User: The target is a type II toxin-antitoxin system VapC family toxin from a Deltaproteobacteria bacterium.

Target sequence: MRGTSSVARLASHATGVGVADDLRWTIDTAPLLTYLAGSPQVLPRRARRALEAARAGRGRIGVCTVSLFEVALLAERGCVTLGRPFDAWCDLLERTPGLGLLPLERPHISEARALPLLRDPFDRLIAGTALALGLPLITPDRRIAGAGRLKIVW

Starting nanobody: DVQLQESGGGSVQAGGSLTLSCTASGLKFRMYLMGWYRQAPGKERELIATIDYKDSPGYKDSVQGRFIITRDNTGDNTKSTVTLQMNRLKPEDTAVYYCNTIEVLGGRQTWGQGTRVTVSS

Predicted complex (target, then binder):
Amino acid sequence: MRGTSSVARLASHATGVGVADDLRWTIDTAPLLTYLAGSPQVLPRRARRALEAARAGRGRIGVCTVSLFEVALLAERGCVTLGRPFDAWCDLLERTPGLGLLPLERPHISEARALPLLRDPFDRLIAGTALALGLPLITPDRRIAGAGRLKIVW
Amino acid sequence: DVQLQESGGGSVQAGGSLTLSCTASGLKFRMYLMGWYRQAPGKERELIATIDYKDSPGYKDSVQGRFIITRDNTGDNTKSTVTLQMNRLKPEDTAVYYCNTIEVLGGRQTWGQGTRVTVSS
């Protein structure tokens, strides 16, 4: 096996868990927030089925840590209500069945650099992470869908 | 504090249209994850449409393609209006409709009186 996902191998090695080997999707911040709000029923069927499968233990959805910072900024601006302090919110996110955190790594950034048409740096880094890992991205964003060889679940 | 007020309900024949409005005061909520819920007689309240902080809409399958949620944050930055355009209404859409903010990972919601929609055969 080539070390094309050396970041995922290092993360798996460091944590001692098989996160990388059961990781099947990545997710954009907006649909993540809809899901965490207990509202998966308003997501399209393909996105909803992926989230349901992950909740049932049939693969995991990777949440880029860039999304955590985006949520922090949204909460600071009053755009989302977390109902608790940010760090406690992150603890709950990390314990949510079927989700796993994906640290931002240099290969993710390298892939993001190849996506200059994505103006939002959060979208760009999240898409770059999905590309670097070779995983589909759960997102409604048509601009991300047009960013090349990225597979979209929506 | 955010004040939410629903309006626009009424009676309409099947196949008709209605537009509901939700006015939210409090600038800090202008880009909030907002939703429309409905509660039919004898049923649990259900979330049917959302609009996220990027103004991307989401819809339950039963209303997809018929209902359109939008948000207007223009003008006075102290107000936000979320609109639900309901087209091709069916008798099963009869319910009291509510708007609310949606809290992520739990939290308590408080509910207004809603706005009644009745769709006759």

Expert: Every structure and binding outcome here comes from computation, not from experiment.

User: Numbering sequentially along each chain, what happens with binder Leu33 to Met, Asp52 to Asn and Tyr53 to Ile?

Expert: This variant is inferior by the score, so the starting design remains the template. Binder Met33 packs more fully against target Leu33 and Thr34, while Asn52 stays marginal. In CDR2, Ile53 keeps target Leu74 but loses the tyrosine's packing on Ala30, Leu33 and Glu70 and its hydrogen bond to Glu70. No single substitution can be blamed.

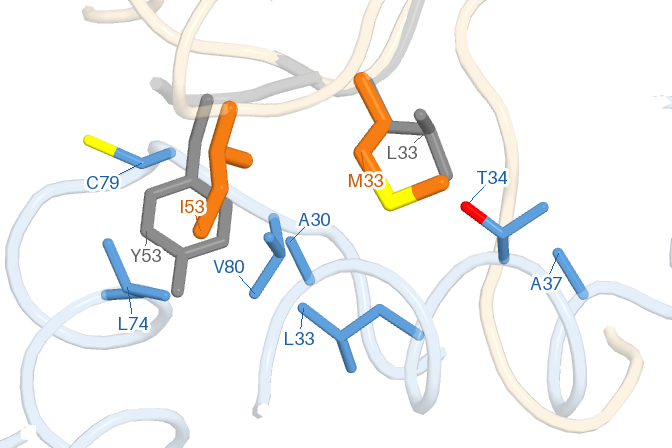
Binder Tyr53 to Ile and Leu33 to Met, with old side chains gray, new ones orange, and target residues including Leu33, Thr34 and Leu74 blue. Only one of the repeated predictions is pictured each time, with dashes for its possible hydrogen bonds; the discussion ignores those that don't recur across predictions.

User: What about Lys28 to Gly, Lys54 to Pro and Leu105 to Phe?

Expert: By the score it is far inferior, and no reliable pose emerges. In the template, Lys54 forms a salt bridge with target Asp123, and Leu105 in CDR3 rests against target Leu36, Trp89 and Leu92. Losing the charge or crowding that hydrophobic patch could each matter.

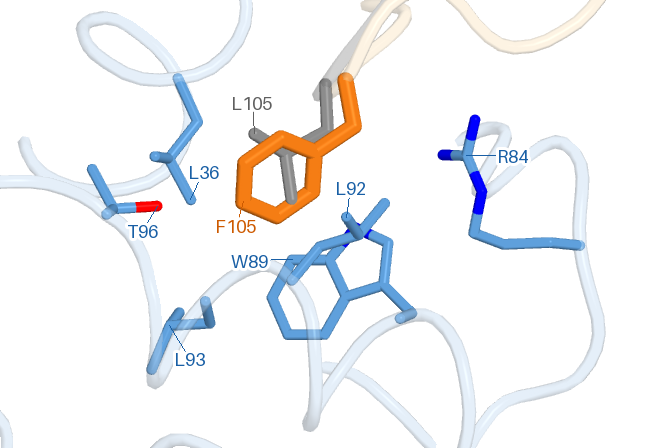
Binder Leu105 to Phe beside target Leu36, Trp89 and Leu92.

User: And Asp52 to Glu, Glu103 to Asp and Leu105 to Val?

Expert: This combination is also far inferior by the score, with its placement uncertain. Shorter side chains may fall short of target Thr81 at position 103 and of the Trp89 patch at 105, although Glu52 could contribute.

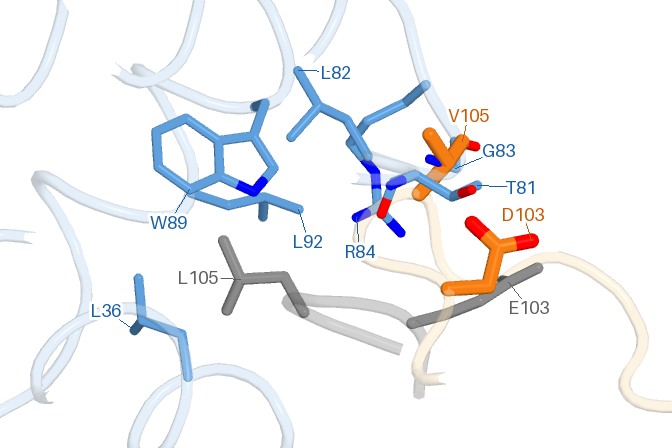
Binder Leu105 to Val and Glu103 to Asp, overlaid on the template's pose near target Thr81 and Trp89.

User: How does Val104 to Ser fare?

Expert: It is about level by the score, and the template stays. Serine gives up valine's packing on target Leu33, Leu36 and Trp89 but keeps the backbone hydrogen bond with Thr81. The main chain may therefore matter more than the side chain at this CDR3 position.

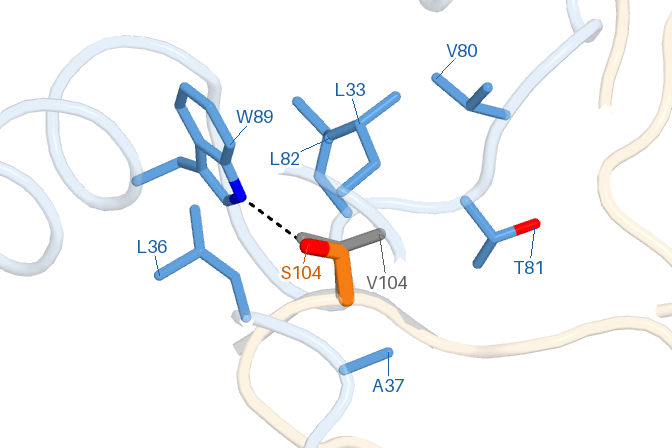
Binder Val104 to Ser among target Leu33, Leu36, Thr81 and Trp89.

User: What do Tyr32 to Asn, Glu103 to Gln and Leu105 to Met do?

Expert: They give a variant superior by the score, which becomes the template. Asn32 in CDR1 keeps target Cys79 but drops Gly78, and Gln103 still meets Thr81. Met105, hydrophobic like leucine, preserves the packing and the backbone hydrogen bonds to target Leu36 and Arg84. Such similar contacts do not explain the gain.

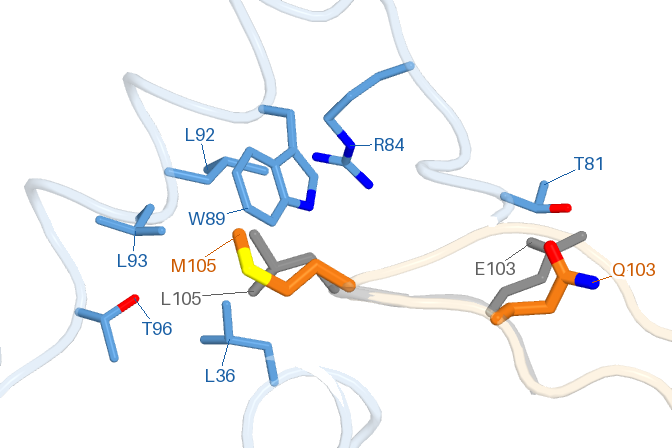
Binder Leu105 to Met and Glu103 to Gln near target Leu36, Thr81 and Trp89.

User: What about Val104 to Trp?

Expert: The score rates it inferior. Tryptophan trades target Leu33 for Leu82, while binder Gln103 loses its packing on target Thr81 and Met105 its packing on Leu36. The bulky ring probably displaces its neighbors, outweighing contacts gained by binder Lys28 and Lys54.

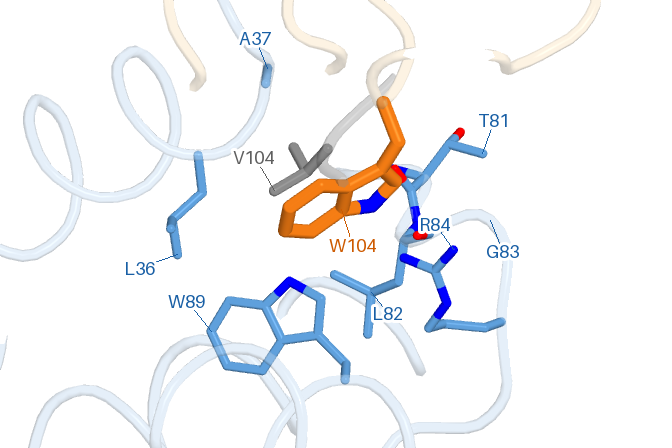
Binder Val104 to Trp beside target Leu36, Leu82 and Trp89.

User: And Gly106 to Ile?

Expert: That is far inferior by the score, with no dependable pose. Glycine only brushes target Gly83 and Arg84, so CDR3 may need its backbone flexibility, or may lack room for a branched side chain.

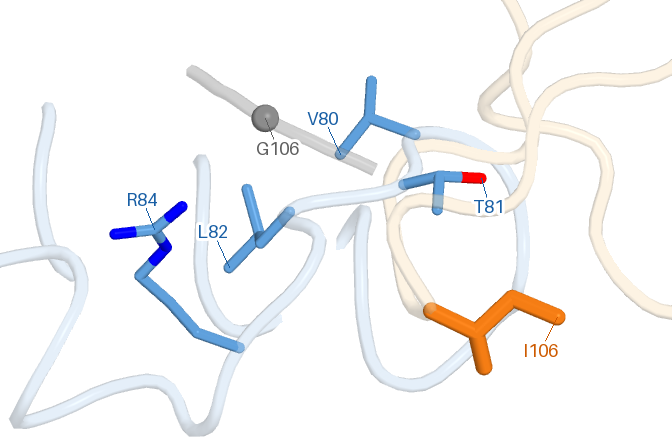
Binder Gly106 to Ile, overlaid on the template's pose near target Leu82 and Arg84.

User: What does Lys54 to Met do?

Expert: It leaves the design inferior by the score. Lysine pairs with target Asp123, despite the like charge of nearby Arg143, whereas methionine finds no steady contact. Since their lengths are similar, the positive charge is probably what counts.

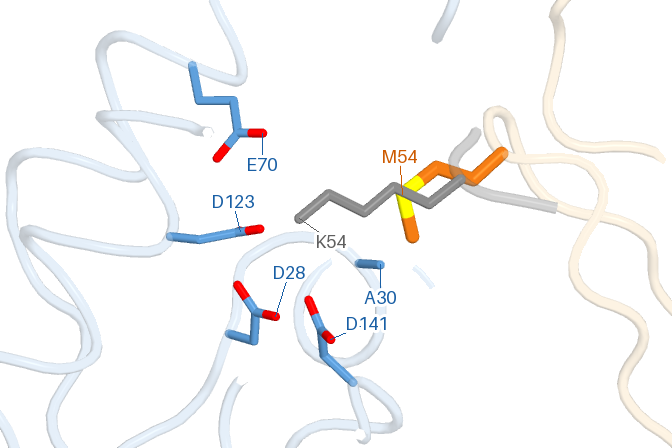
Binder Lys54 to Met near target Glu70, Asp123 and Asp141.

User: How about Tyr53 to Trp with Gly58 to Asn?

Expert: The pair is inferior by the score. Trp53 spreads onto target Thr29, Cys79 and Val80, and Asn58 meets Val42 and Trp154. However, the hydrogen bond to target Glu70 disappears, and binder Asn32 and Thr50 lose their packing. The added bulk may shift the fit.

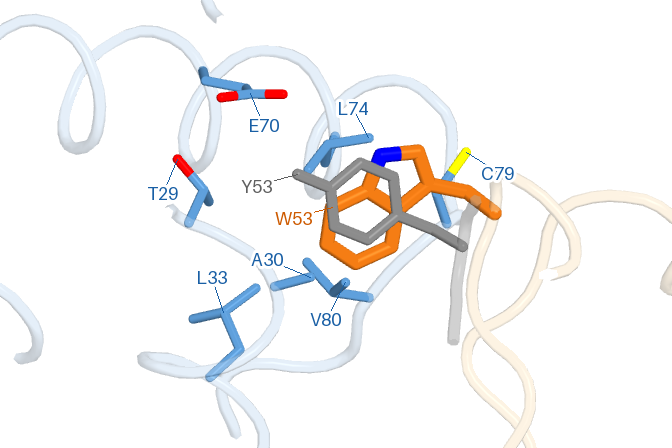
Binder Tyr53 to Trp among target Ala30, Glu70, Leu74 and Val80.

User: What comes of Lys28 to Trp, Met31 to Ile and Lys54 to Tyr?

Expert: The variant is far inferior by the score and cannot be placed reliably. Tyr54 removes the charge that pairs with target Asp123, a plausible cost. The CDR1 substitutions may add to it, since binder Met31 lies against target Cys79 in the template.

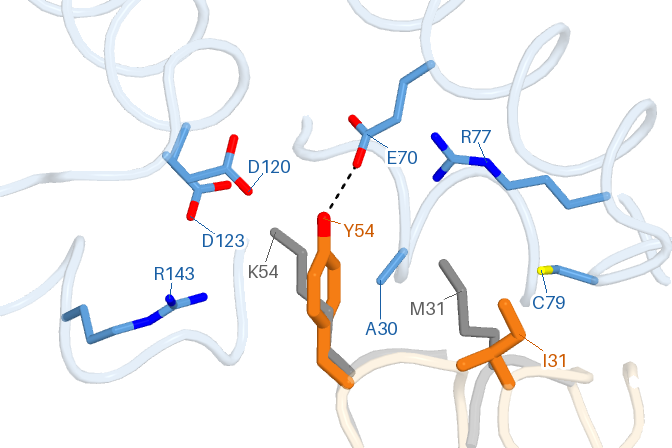
Binder Lys54 to Tyr and Met31 to Ile with target Cys79, Asp120 and Asp123.

User: And Lys28 to Glu with Asp52 to Leu?

Expert: By the score, this one is inferior. Glu28 grazes target Gly78 instead of Arg77, Leu52 loses a faint contact with Ala30, and binder Tyr53 comes off target Leu33. Both original residues contact the target only lightly, so the effect may be indirect.

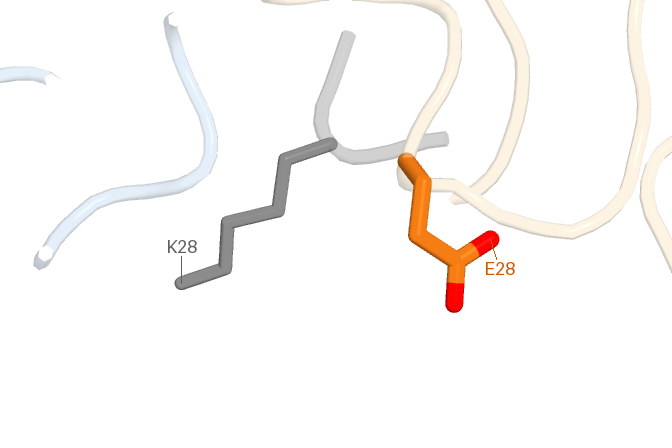
Binder Lys28 to Glu, with the template overlaid on the variant's pose.

User: What about Asn32 to Gly?

Expert: Glycine is superior by the score and joins the template. Asparagine packs against target Cys79, which glycine hardly reaches, so contacts do not account for the gain. CDR1 may settle more easily without a side chain here.

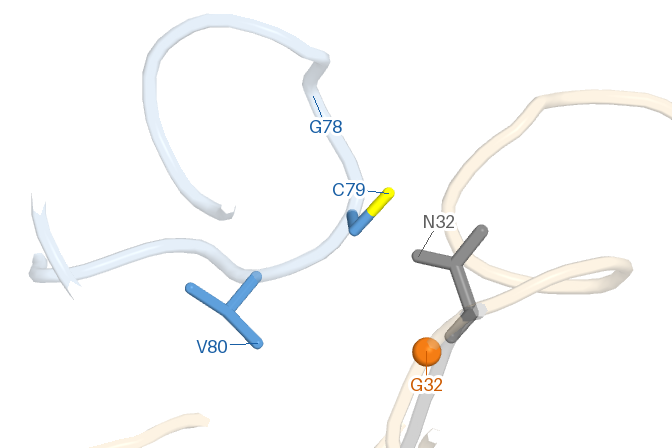
Binder Asn32 to Gly beside target Gly78, Cys79 and Val80.

User: How do binder Leu33 to Phe, Gly58 to Lys and Tyr59 to Ser fare?

Expert: Together they are inferior by the score. Phe33 gains packing on target Leu33, Thr34 and Val80, and Lys58 on Val42, Leu43 and Trp154. Yet target Val42 loses its backbone hydrogen bond with position 59 and its packing with framework Leu47 and CDR2 Thr50, which may outweigh the additions.

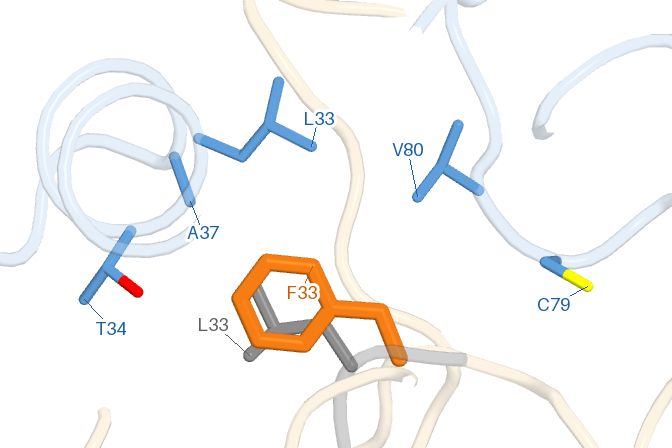
Binder Leu33 to Phe near target Leu33, Thr34 and Val80.

User: What happens with Lys54 to Tyr, Ser56 to Phe and Gly58 to Met?

Expert: The result is far inferior by the score, without a trustworthy pose. The charge facing target Asp123 is gone again, and large side chains replace small ones beside target Pro140 and Val42, possibly crowding CDR2.

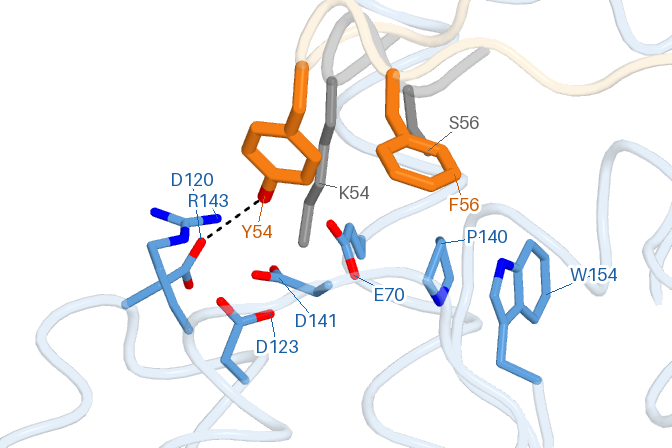
Binder Lys54 to Tyr and Ser56 to Phe near target Asp123 and Pro140.

User: And Tyr53 to Val with Ile102 to Leu?

Expert: This variant is superior by the score and becomes the template. Val53 keeps target Ala30 and Leu33 but gives up Leu74 and the hydrogen bond to Glu70, which now forms a salt bridge with binder Lys54. In CDR3, Leu102 packs against target Ala37, which isoleucine only skims in the preceding template. Valine may make room for the lysine, but neither substitution is tested alone.

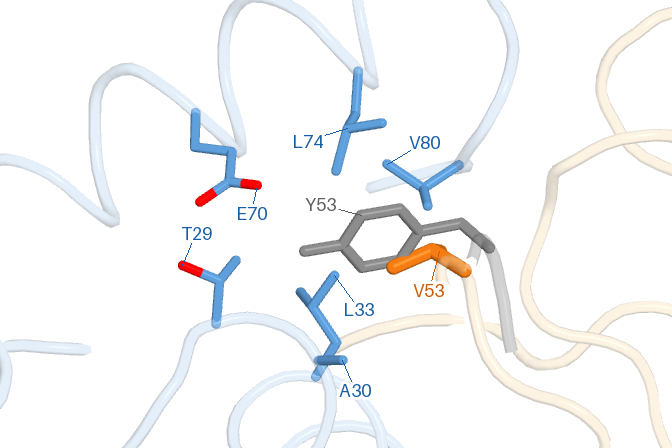
Binder Tyr53 to Val among target Ala30, Leu33, Glu70 and Leu74.

User: What about Gly32 to Asn, Val53 to Tyr and Ser56 to Gln?

Expert: The score marks it inferior. Asn32 and Tyr53 regain their earlier contacts, and Gln56 keeps target Pro140. Meanwhile binder Leu27 leaves target Arg77, and binder Lys28 loses hydrogen bonds to Gly78 and Thr81, suggesting a less favorable CDR1 arrangement.

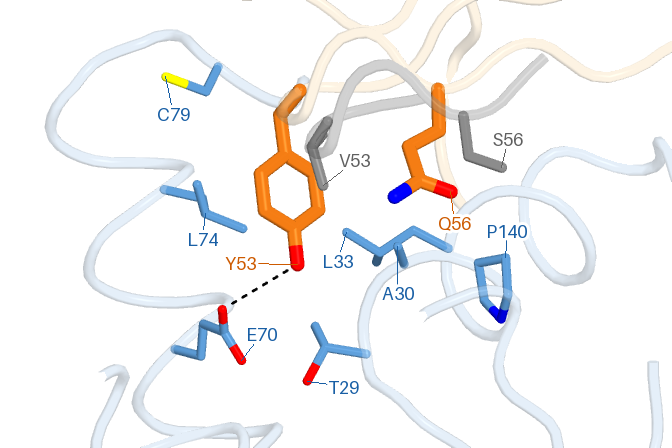
Binder Val53 to Tyr and Ser56 to Gln near target Glu70, Leu74 and Pro140.

User: What do Leu27 to Val and Leu102 to Ala do?

Expert: They make the design inferior by the score, so the template stands. Val27 loses leucine's packing on target Arg77 and Cys79, and Ala102 scarcely reaches Ala37. Side-chain length probably matters at one or both positions.

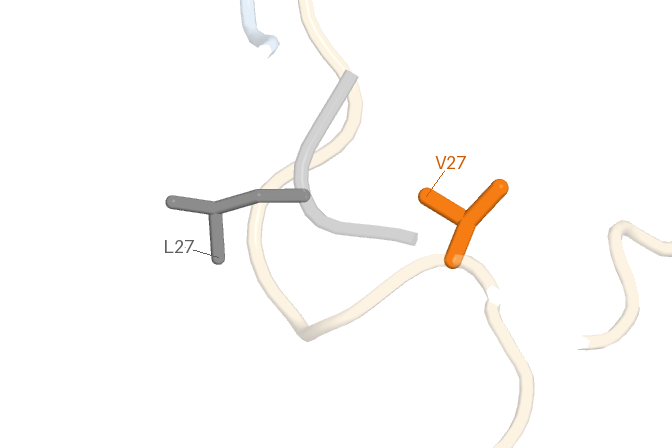
Binder Leu27 to Val, with the template overlaid on the variant's pose.

User: Which design is best overall, and what does this target want?

Expert: The best carries Tyr32 to Gly, Tyr53 to Val, Ile102 to Leu, Glu103 to Gln and Leu105 to Met. It is far superior to the start by the score, with a confidently predicted interface.

Its sequence: DVQLQESGGGSVQAGGSLTLSCTASGLKFRMGLMGWYRQAPGKERELIATIDVKDSPGYKDSVQGRFIITRDNTGDNTKSTVTLQMNRLKPEDTAVYYCNTLQVMGGRQTWGQGTRVTVSS

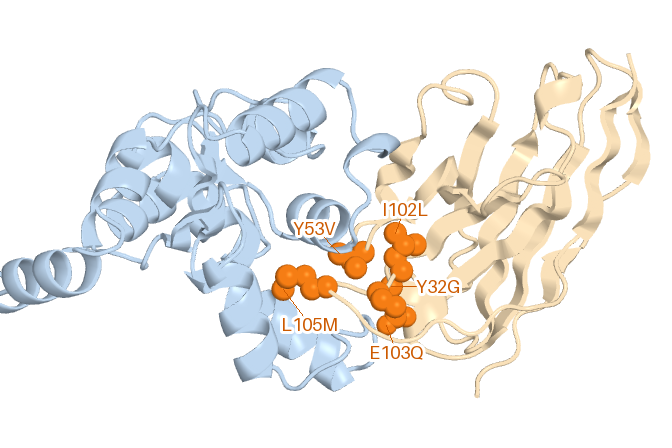
The whole complex, with the target pale blue, the binder pale orange and side chains that differ from the start as orange spheres.

In CDR3, the predictions favor a flexible hydrophobic residue such as Met105 against target Leu36, Trp89, Leu92 and Leu93, with Leu102 reaching Ala37 and glycine at 106. Position 104 bonds to target Thr81 through its backbone and accepts valine or serine.

In CDR2, they favor positive Lys54 facing target Glu70, Asp120 and Asp123, beside compact Val53. Binder Leu47, Thr50 and Tyr59 hold target Val42, and framework Asp61 pairs with target Arg48. In CDR1, they favor Gly32, with Leu27 and Lys28 lying along target Arg77 to Thr81.

The predictions disfavor removing the charge at 54 and adding bulk at 104 or 106. Less certainly, since the substitutions come in groups, they also disfavor enlarging Gly58, shortening Leu27 or Leu102, and placing valine or phenylalanine at 105.